# Mutations at the interface between a nanobody and a bacterial nucleotidyl transferase domain protein

The target was a bacterial polymerase nucleotidyl transferase domain-containing protein, and the sequence used may represent one domain of it. The site lay almost entirely on helices and mixed charged and polar side chains with nonpolar ones. The binder was a 115-residue nanobody (VHH).

Target sequence: MDVRTVIDGMNRNLKLRFSDYRGVYFFGSRQRGDFQEDSDYDLVFVFDGKPDWRKEDQIRDIVYQHALEYDVIIDGKYYAQDEIEHYRTPFCEIVYKEGKFYGV

Starting nanobody: QVQLQESGGGLVQPGGSLRLSCAASGSIADLFQVGWYRQPPGKQREWVATIYRTGIIDYADSVKGRFAISRDNAKNTVYLQMNDLKPEDTAVYYCNAESRDDDSWGQGTQVTVSS

Here is the predicted structure of the unmutated complex.
Amino acid sequence: MDVRTVIDGMNRNLKLRFSDYRGVYFFGSRQRGDFQEDSDYDLVFVFDGKPDWRKEDQIRDIVYQHALEYDVIIDGKYYAQDEIEHYRTPFCEIVYKEGKFYGV
Amino acid sequence: QVQLQESGGGLVQPGGSLRLSCAASGSIADLFQVGWYRQPPGKQREWVATIYRTGIIDYADSVKGRFAISRDNAKNTVYLQMNDLKPEDTAVYYCNAESRDDDSWGQGTQVTVSS
Repeated sequence: MDVRTVIDGMNRNLKLRFSDYRGVYFFGSRQRGDFQEDSDYDLVFVFDGKPDWRKEDQIRDIVYQHALEYDVIIDGKYYAQDEIEHYRTPFCEIVYKEGKFYGV
Repeated sequence: QVQLQESGGGLVQPGGSLRLSCAASGSIADLFQVGWYRQPPGKQREWVATIYRTGIIDYADSVKGRFAISRDNAKNTVYLQMNDLKPEDTAVYYCNAESRDDDSWGQGTQVTVSS
């Protein structure tokens, strides 16, 4: 399964559902090419503002349905654009600097 | 690519009901998901409801408890039962069907809720 196909499907659906969705960062071992066959896809989904718990639950359900459809394991995290771009945590800095961004 | 046609729209009084249909030109059993969206006058298109291949269903908060999405694979049709309609539900309603490679949109059906 081409990673672009999985990401394009999720990007299309998340944008249709949430007008403030901006895209996804792909990072970690699968992005670097040093993965094992059963490695997760490490993804950070980016929104204008931090999703509340209800919205995050809806996002998680959408991501899970795509993981099932494409037969992949997704390790997804959900952040506001501001948090990533201003390095709120060391993790945000790693994602911003090392991840590949797929925008909508 | 699946072709979609919505029907069942019309003029209805507040508190009334309508049932929208989205008829597909091919098998809907193989589609990843089918959803309903609506565009109120002068506003952006907004999501209403989705039914996945898995049978899982999700609704926008504004319609939860009043609308019900369902499908009939034998008829290749997805339905949106709309109950307790409000003036705020006035919109053109579109269905969207998604496969892995692409999506398809219907032409839309007008729903008007007015006294």

All structures and binding changes described here are computational predictions, not experimental observations. Residues are numbered sequentially along each chain, without an antibody numbering scheme. Each mutant was compared with the reference, the best design up to that point.

## CDR1 and the target helices

Mutation of F to Y at position 32 was predicted to be strongly deleterious. Binder F32 had rested against target Q65, H66 and E69, whereas the mutant could not be placed reliably on the target. Tyrosine adds only a hydroxyl, which may be costly to accommodate here, but no new contacts were available to confirm this.

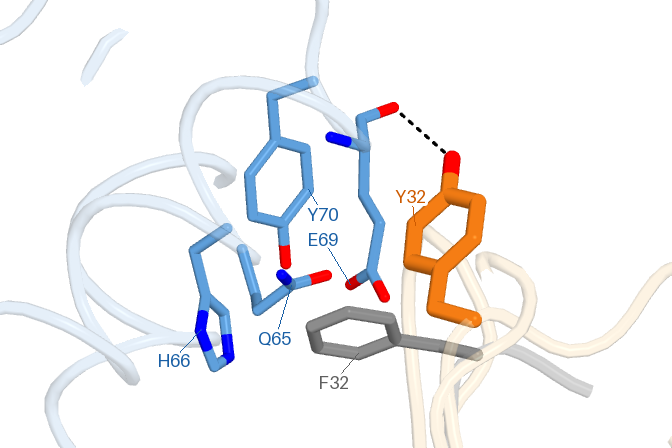
F to Y at position 32 beside target Q65, H66, E69 and Y70, with the old side chain in gray, the new one in orange and target residues in blue. These views use one predicted model apiece and draw its polar contacts as dashes; the discussion ignores those that don't recur across predictions.

Next door, Q to S at position 33 was predicted to be highly damaging. Binder Q33 had formed a hydrogen bond with target N13, and the mutant had no dependable binding mode. Serine is also polar but may be too short to span that gap.

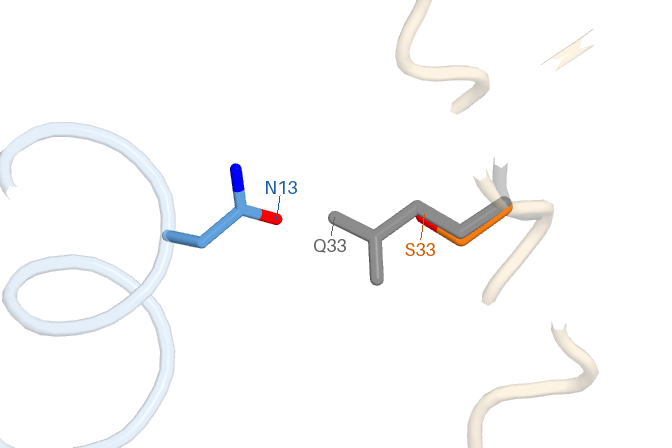
Q to S at position 33 near target N13, with the mutant overlaid on the reference pose.

## CDR3 and combinations across the loops

A mutant combining A to S at position 29, E to F at position 98 and D to A at position 101 was predicted to be strongly beneficial, and it became the reference. Binder E98 had made a salt bridge with target R12 and a hydrogen bond with N13. F98 instead lay against both residues and reached target L16. Position 29 made no stable contact before or after, and position 101 went from none to grazing R12. Elsewhere, binder D103 gained a salt bridge with R12, while binder R100 lost its hydrogen bond to the target E69 backbone. The ring plausibly covered nonpolar surface better than glutamate had, although the gain could not be assigned to one mutation.

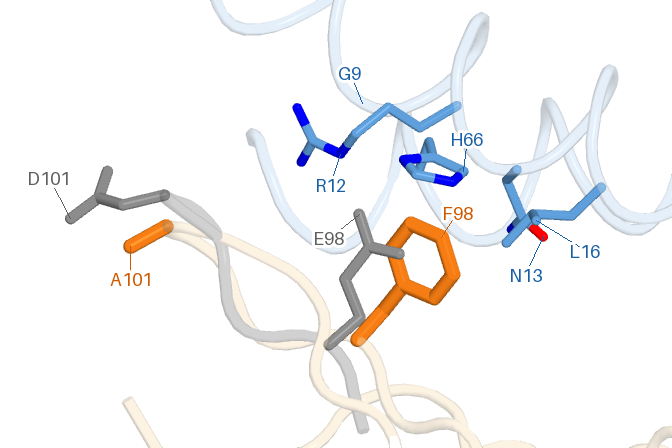
E to F at position 98 and D to A at position 101, with target G9, R12, N13, L16 and H66.

Together, F to Y at position 32, Y to F at position 59 and F to L at position 98 were predicted to be very harmful. In the reference, binder F32 and F98 supplied aromatic packing, and the Y59 backbone bonded to target R54. The mutant yielded no trustworthy complex. The mutation at position 32, already damaging alone, may have been sufficient.

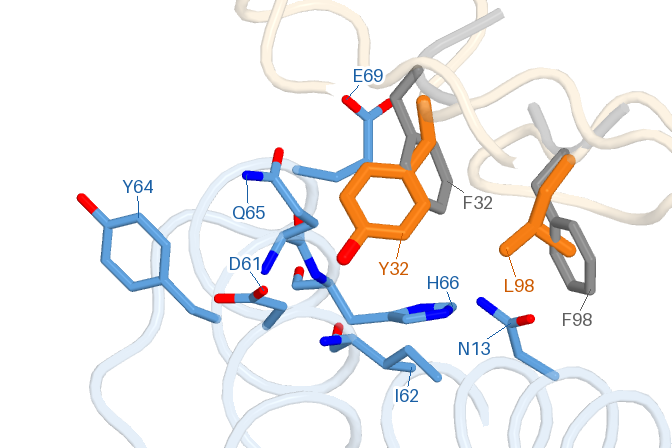
F to Y at position 32 and F to L at position 98, overlaid on the reference pose, with target residues including N13, Q65, H66 and E69.

Changing D to R at position 103 was predicted to be severely damaging. The aspartate had paired with target R12, and the mutant's position on the target was uncertain. Replacing an attraction with repulsion between arginines was a likely cause.

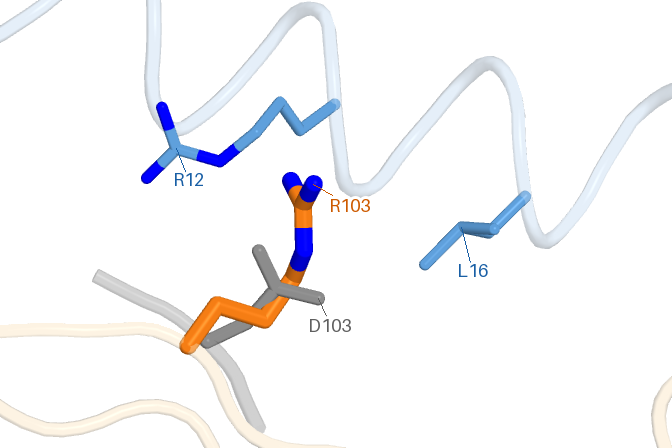
D to R at position 103 near target R12 and L16, overlaid on the reference pose.

The combination of F to Y at position 32, T to S at position 54 and Y to D at position 59 was predicted to be strongly deleterious. Here binder Y32 stayed against target H66 and E69 and hydrogen-bonded to H66, but no longer met Q65. Position 54 lost its hydrogen bond and packing with target Q65, and position 59 lost its backbone bond to target R54. Binder R100 regained its bond to the target E69 backbone. Withdrawal from Q65 may have mattered, though the individual effects were not separable.

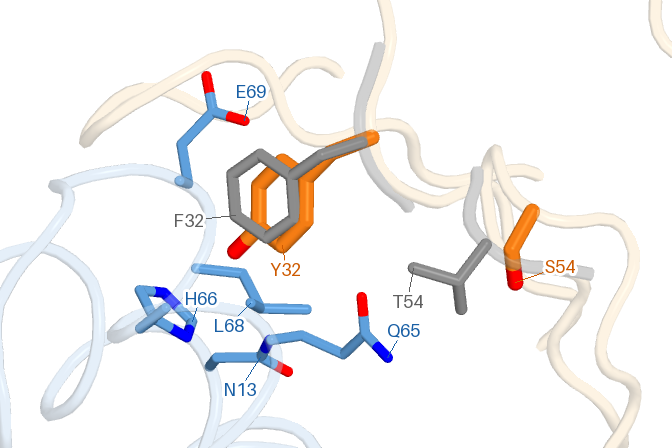
F to Y at position 32 and T to S at position 54, with target N13, Q65, H66, L68 and E69.

## CDR2 and the surface shared with CDR1

Mutation of D to Q at position 58 was predicted to be advantageous and was carried forward. Binder D58 had formed salt bridges with target R17 and R54, but sat near the negative charge of target D61. Glutamine hydrogen-bonded to both R17 and D61. Further hydrogen bonds appeared between binder Y52 and R17, and between the binder backbone at S99 and R100 and target R12. A neutral amide, able to donate and accept hydrogen bonds, apparently suited this patch of mixed charge better than a carboxylate.

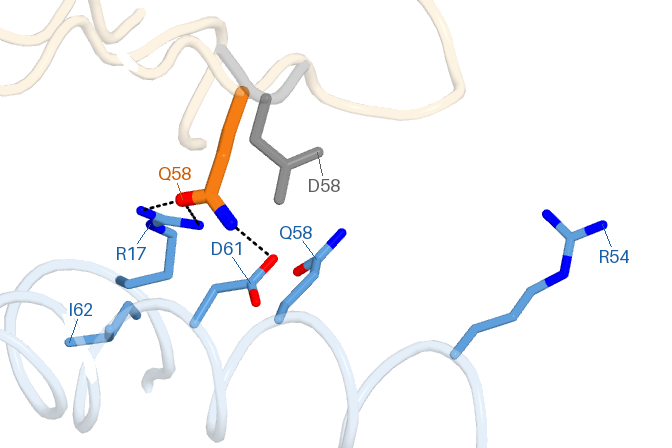
D to Q at binder position 58, with target R17, R54, Q58, D61 and I62.

The mutant with F to A at position 32 was predicted to be very harmful to binding. Of the ring's partners on the target, alanine kept E69 and lost Q65 and H66. The salt bridges from binder D61 to target R54 and from binder D103 to target R12 also disappeared, although binder F98 gained contact with target G9. Taken with the tyrosine mutants, this suggested a preference for a large side chain without a polar tip.

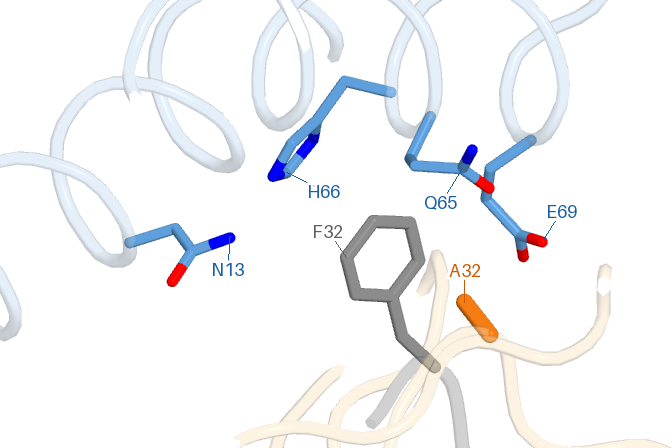
F to A at position 32, with target N13, Q65, H66 and E69.

In CDR2, T to L at position 50 was predicted to be deleterious. Threonine had only brushed target R17, whereas leucine pressed against it. The added contact did not explain the result, though a bulky nonpolar neighbor might hinder solvation of the arginine.

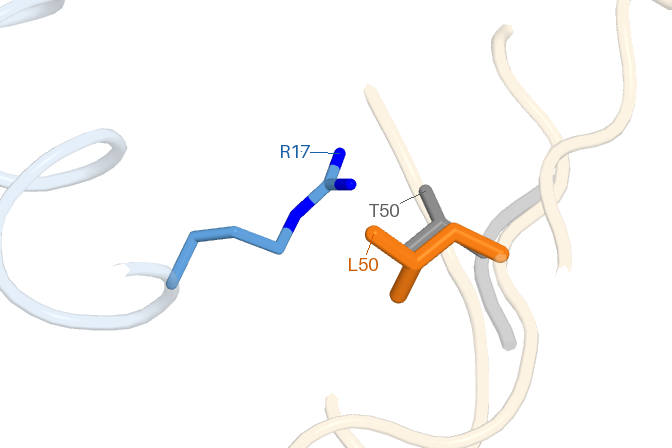
T to L at position 50 beside target R17.

Changing Y to S at position 52 was predicted to be highly damaging. The tyrosine had hydrogen-bonded to target R17 while lying against Q65, and no reliable arrangement emerged for the mutant. Serine retains a hydroxyl but probably lacked the reach and surface to serve both partners.

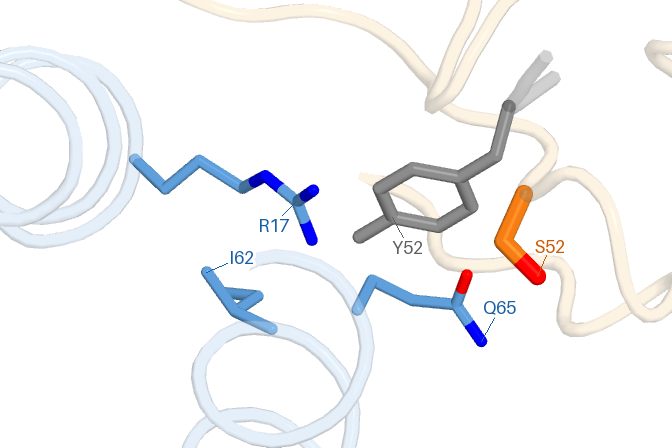
Y to S at position 52, with target R17, I62 and Q65.

## The region around target R12 and N13

Introduced together, Q to Y at position 33, S to I at position 99 and A to E at position 101 were predicted to be strongly deleterious. Position 33 exchanged its hydrogen bond to target N13 for simple packing, and position 99 lost its backbone bond to target R12. Position 101 went from a glancing contact with R12 to resting on target T5. Binder F98 shifted from N13 toward target G9, and the bonds from binder Y52 to target R17 and binder Q58 to target D61 were lost. A new backbone bond between binder R100 and target Y70 evidently did not compensate for this broad rearrangement.

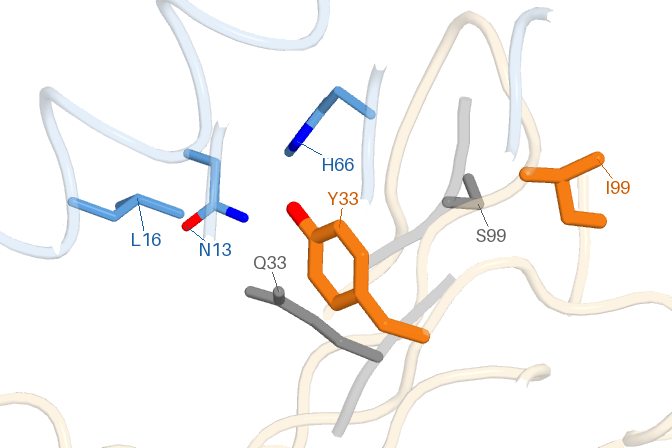
Q to Y at position 33 and S to I at position 99, with target N13, L16 and H66.

On its own, F to L at position 98 was predicted to be very harmful. The ring had spanned target R12, N13, L16 and H66, whereas leucine reached only N13. Binder Y52 also lost its bond to target R17, and binder D103 its salt bridge with R12. Hydrophobicity alone thus seemed insufficient, and the breadth of the flat ring probably mattered.

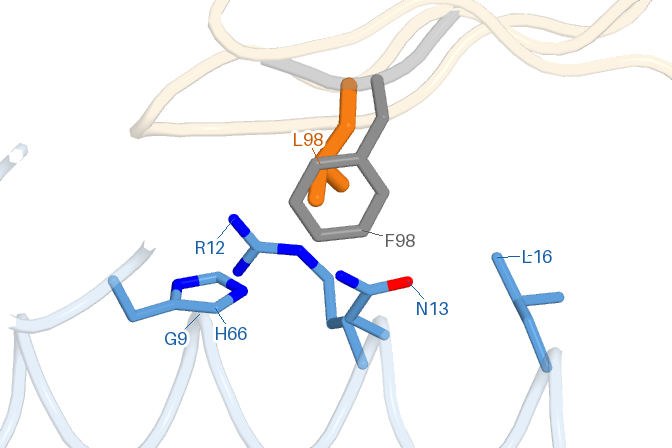
F to L at position 98, with target G9, R12, N13, L16 and H66.

Mutation of D to Q at position 102 was predicted to be damaging. The aspartate's backbone had bonded to target R12, while glutamine made no lasting contact. Binder A101 acquired a backbone bond to R12, but S99 and R100 lost theirs, and F98 drew away from target H66. Aspartate may have helped to shape CDR3 around the arginine.

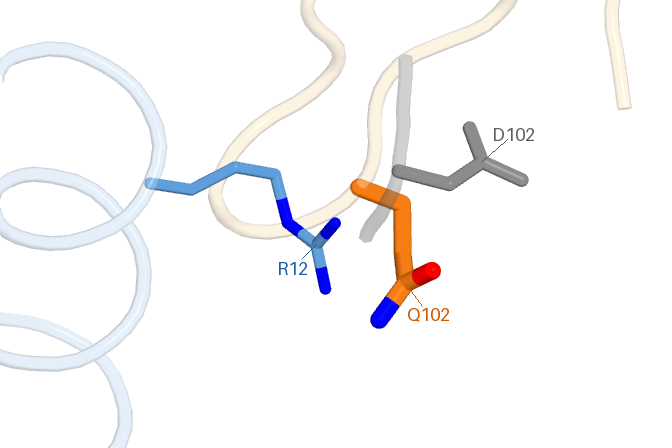
D to Q at position 102 beside target R12.

A mutant carrying Q to L at position 58, F to L at position 98 and D to E at position 103 was predicted to be severely deleterious. Binder L58 only skimmed target R17 and D61, to which glutamine had hydrogen-bonded, and L98 again retained only target N13. Binder E103 lay against target R12 and L16 without the former salt bridge, despite its unchanged charge. The hydrogen bonds from binder Y52 to R17 and from the S99 and R100 backbone to R12 were also lost. Because L98 was very harmful alone, the cost of the other mutations remained unresolved.

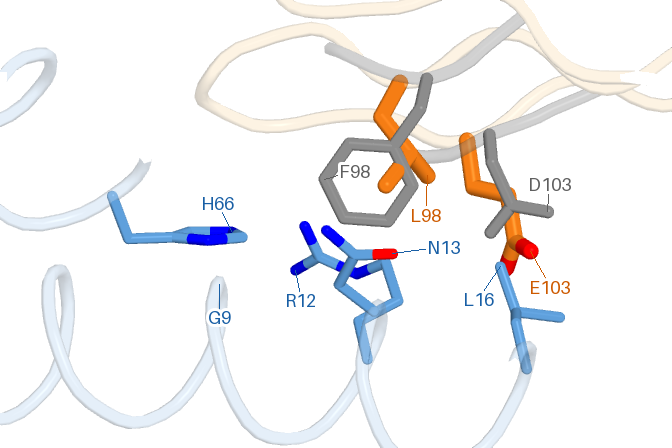
F to L at position 98 and D to E at position 103, with target G9, R12, N13, L16 and H66.

## The helical surface from target D61 to Y70

Changing R to Y at position 100 was predicted to be harmful. Arginine had formed a salt bridge with target E69 and a hydrogen bond to its backbone. Tyrosine kept the backbone bond to target R12 and the contact with Y70, and it settled against H66 and E69. That packing apparently could not replace the charged and polar interactions with E69.

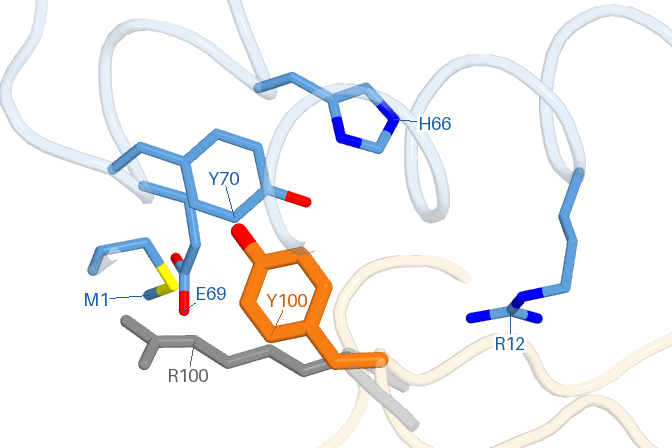
R to Y at position 100, with target M1, R12, H66, E69 and Y70.

Mutation of I to L at position 56 was predicted to be helpful, and this mutant became the reference. Isoleucine had made only marginal contact with target Q65, whereas leucine fitted against both target D61 and Q65. Binder T54 also gained packing with Q65, and binder Q58 traded its hydrogen bond to target D61 for one to the backbone of target Q58. Since the two side chains are isomers, the gain probably reflected shape, with leucine branching farther from the backbone.

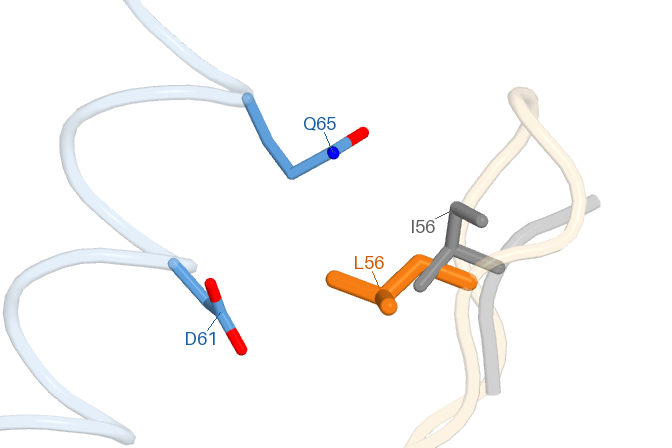
I to L at position 56, with target D61 and Q65.

## The complete interface

The best design carried A to S at position 29, I to L at position 56, D to Q at position 58, E to F at position 98 and D to A at position 101. Together these were predicted to be strongly advantageous over the starting nanobody, and the interface was modelled with confidence.

Final nanobody: QVQLQESGGGLVQPGGSLRLSCAASGSISDLFQVGWYRQPPGKQREWVATIYRTGLIQYADSVKGRFAISRDNAKNTVYLQMNDLKPEDTAVYYCNAFSRADDSWGQGTQVTVSS

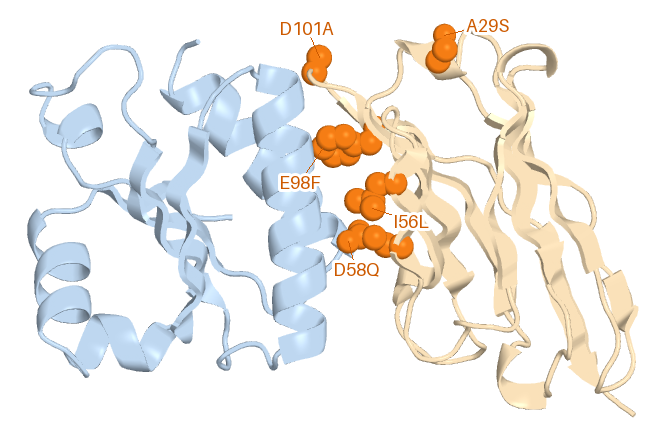
The whole final complex, with the target in pale blue, the binder in pale orange and side chains that differ from the start as orange spheres.

The predictions favored aromatic side chains at three binder positions: F32 against target Q65, H66 and E69, F98 against target R12, N13 and H66, and Y52 against Q65. Leucine at position 56 extended this packing to target D61, while framework Y37, W47 and W105, which were never varied, covered target L16 and R17.

Charge was favored where it met a clear partner, as with binder R100 at target E69 and binder D103 at target R12, with D102 possibly supporting the loop between them. Glutamine was preferred at position 33, where it reached target N13, and at position 58, where opposite target charges lay close together. The predictions argued against shrinking the aromatic residues or Q33, adding a hydroxyl at position 32, placing leucine at position 50, and removing or reversing the charges at positions 100, 102 and 103.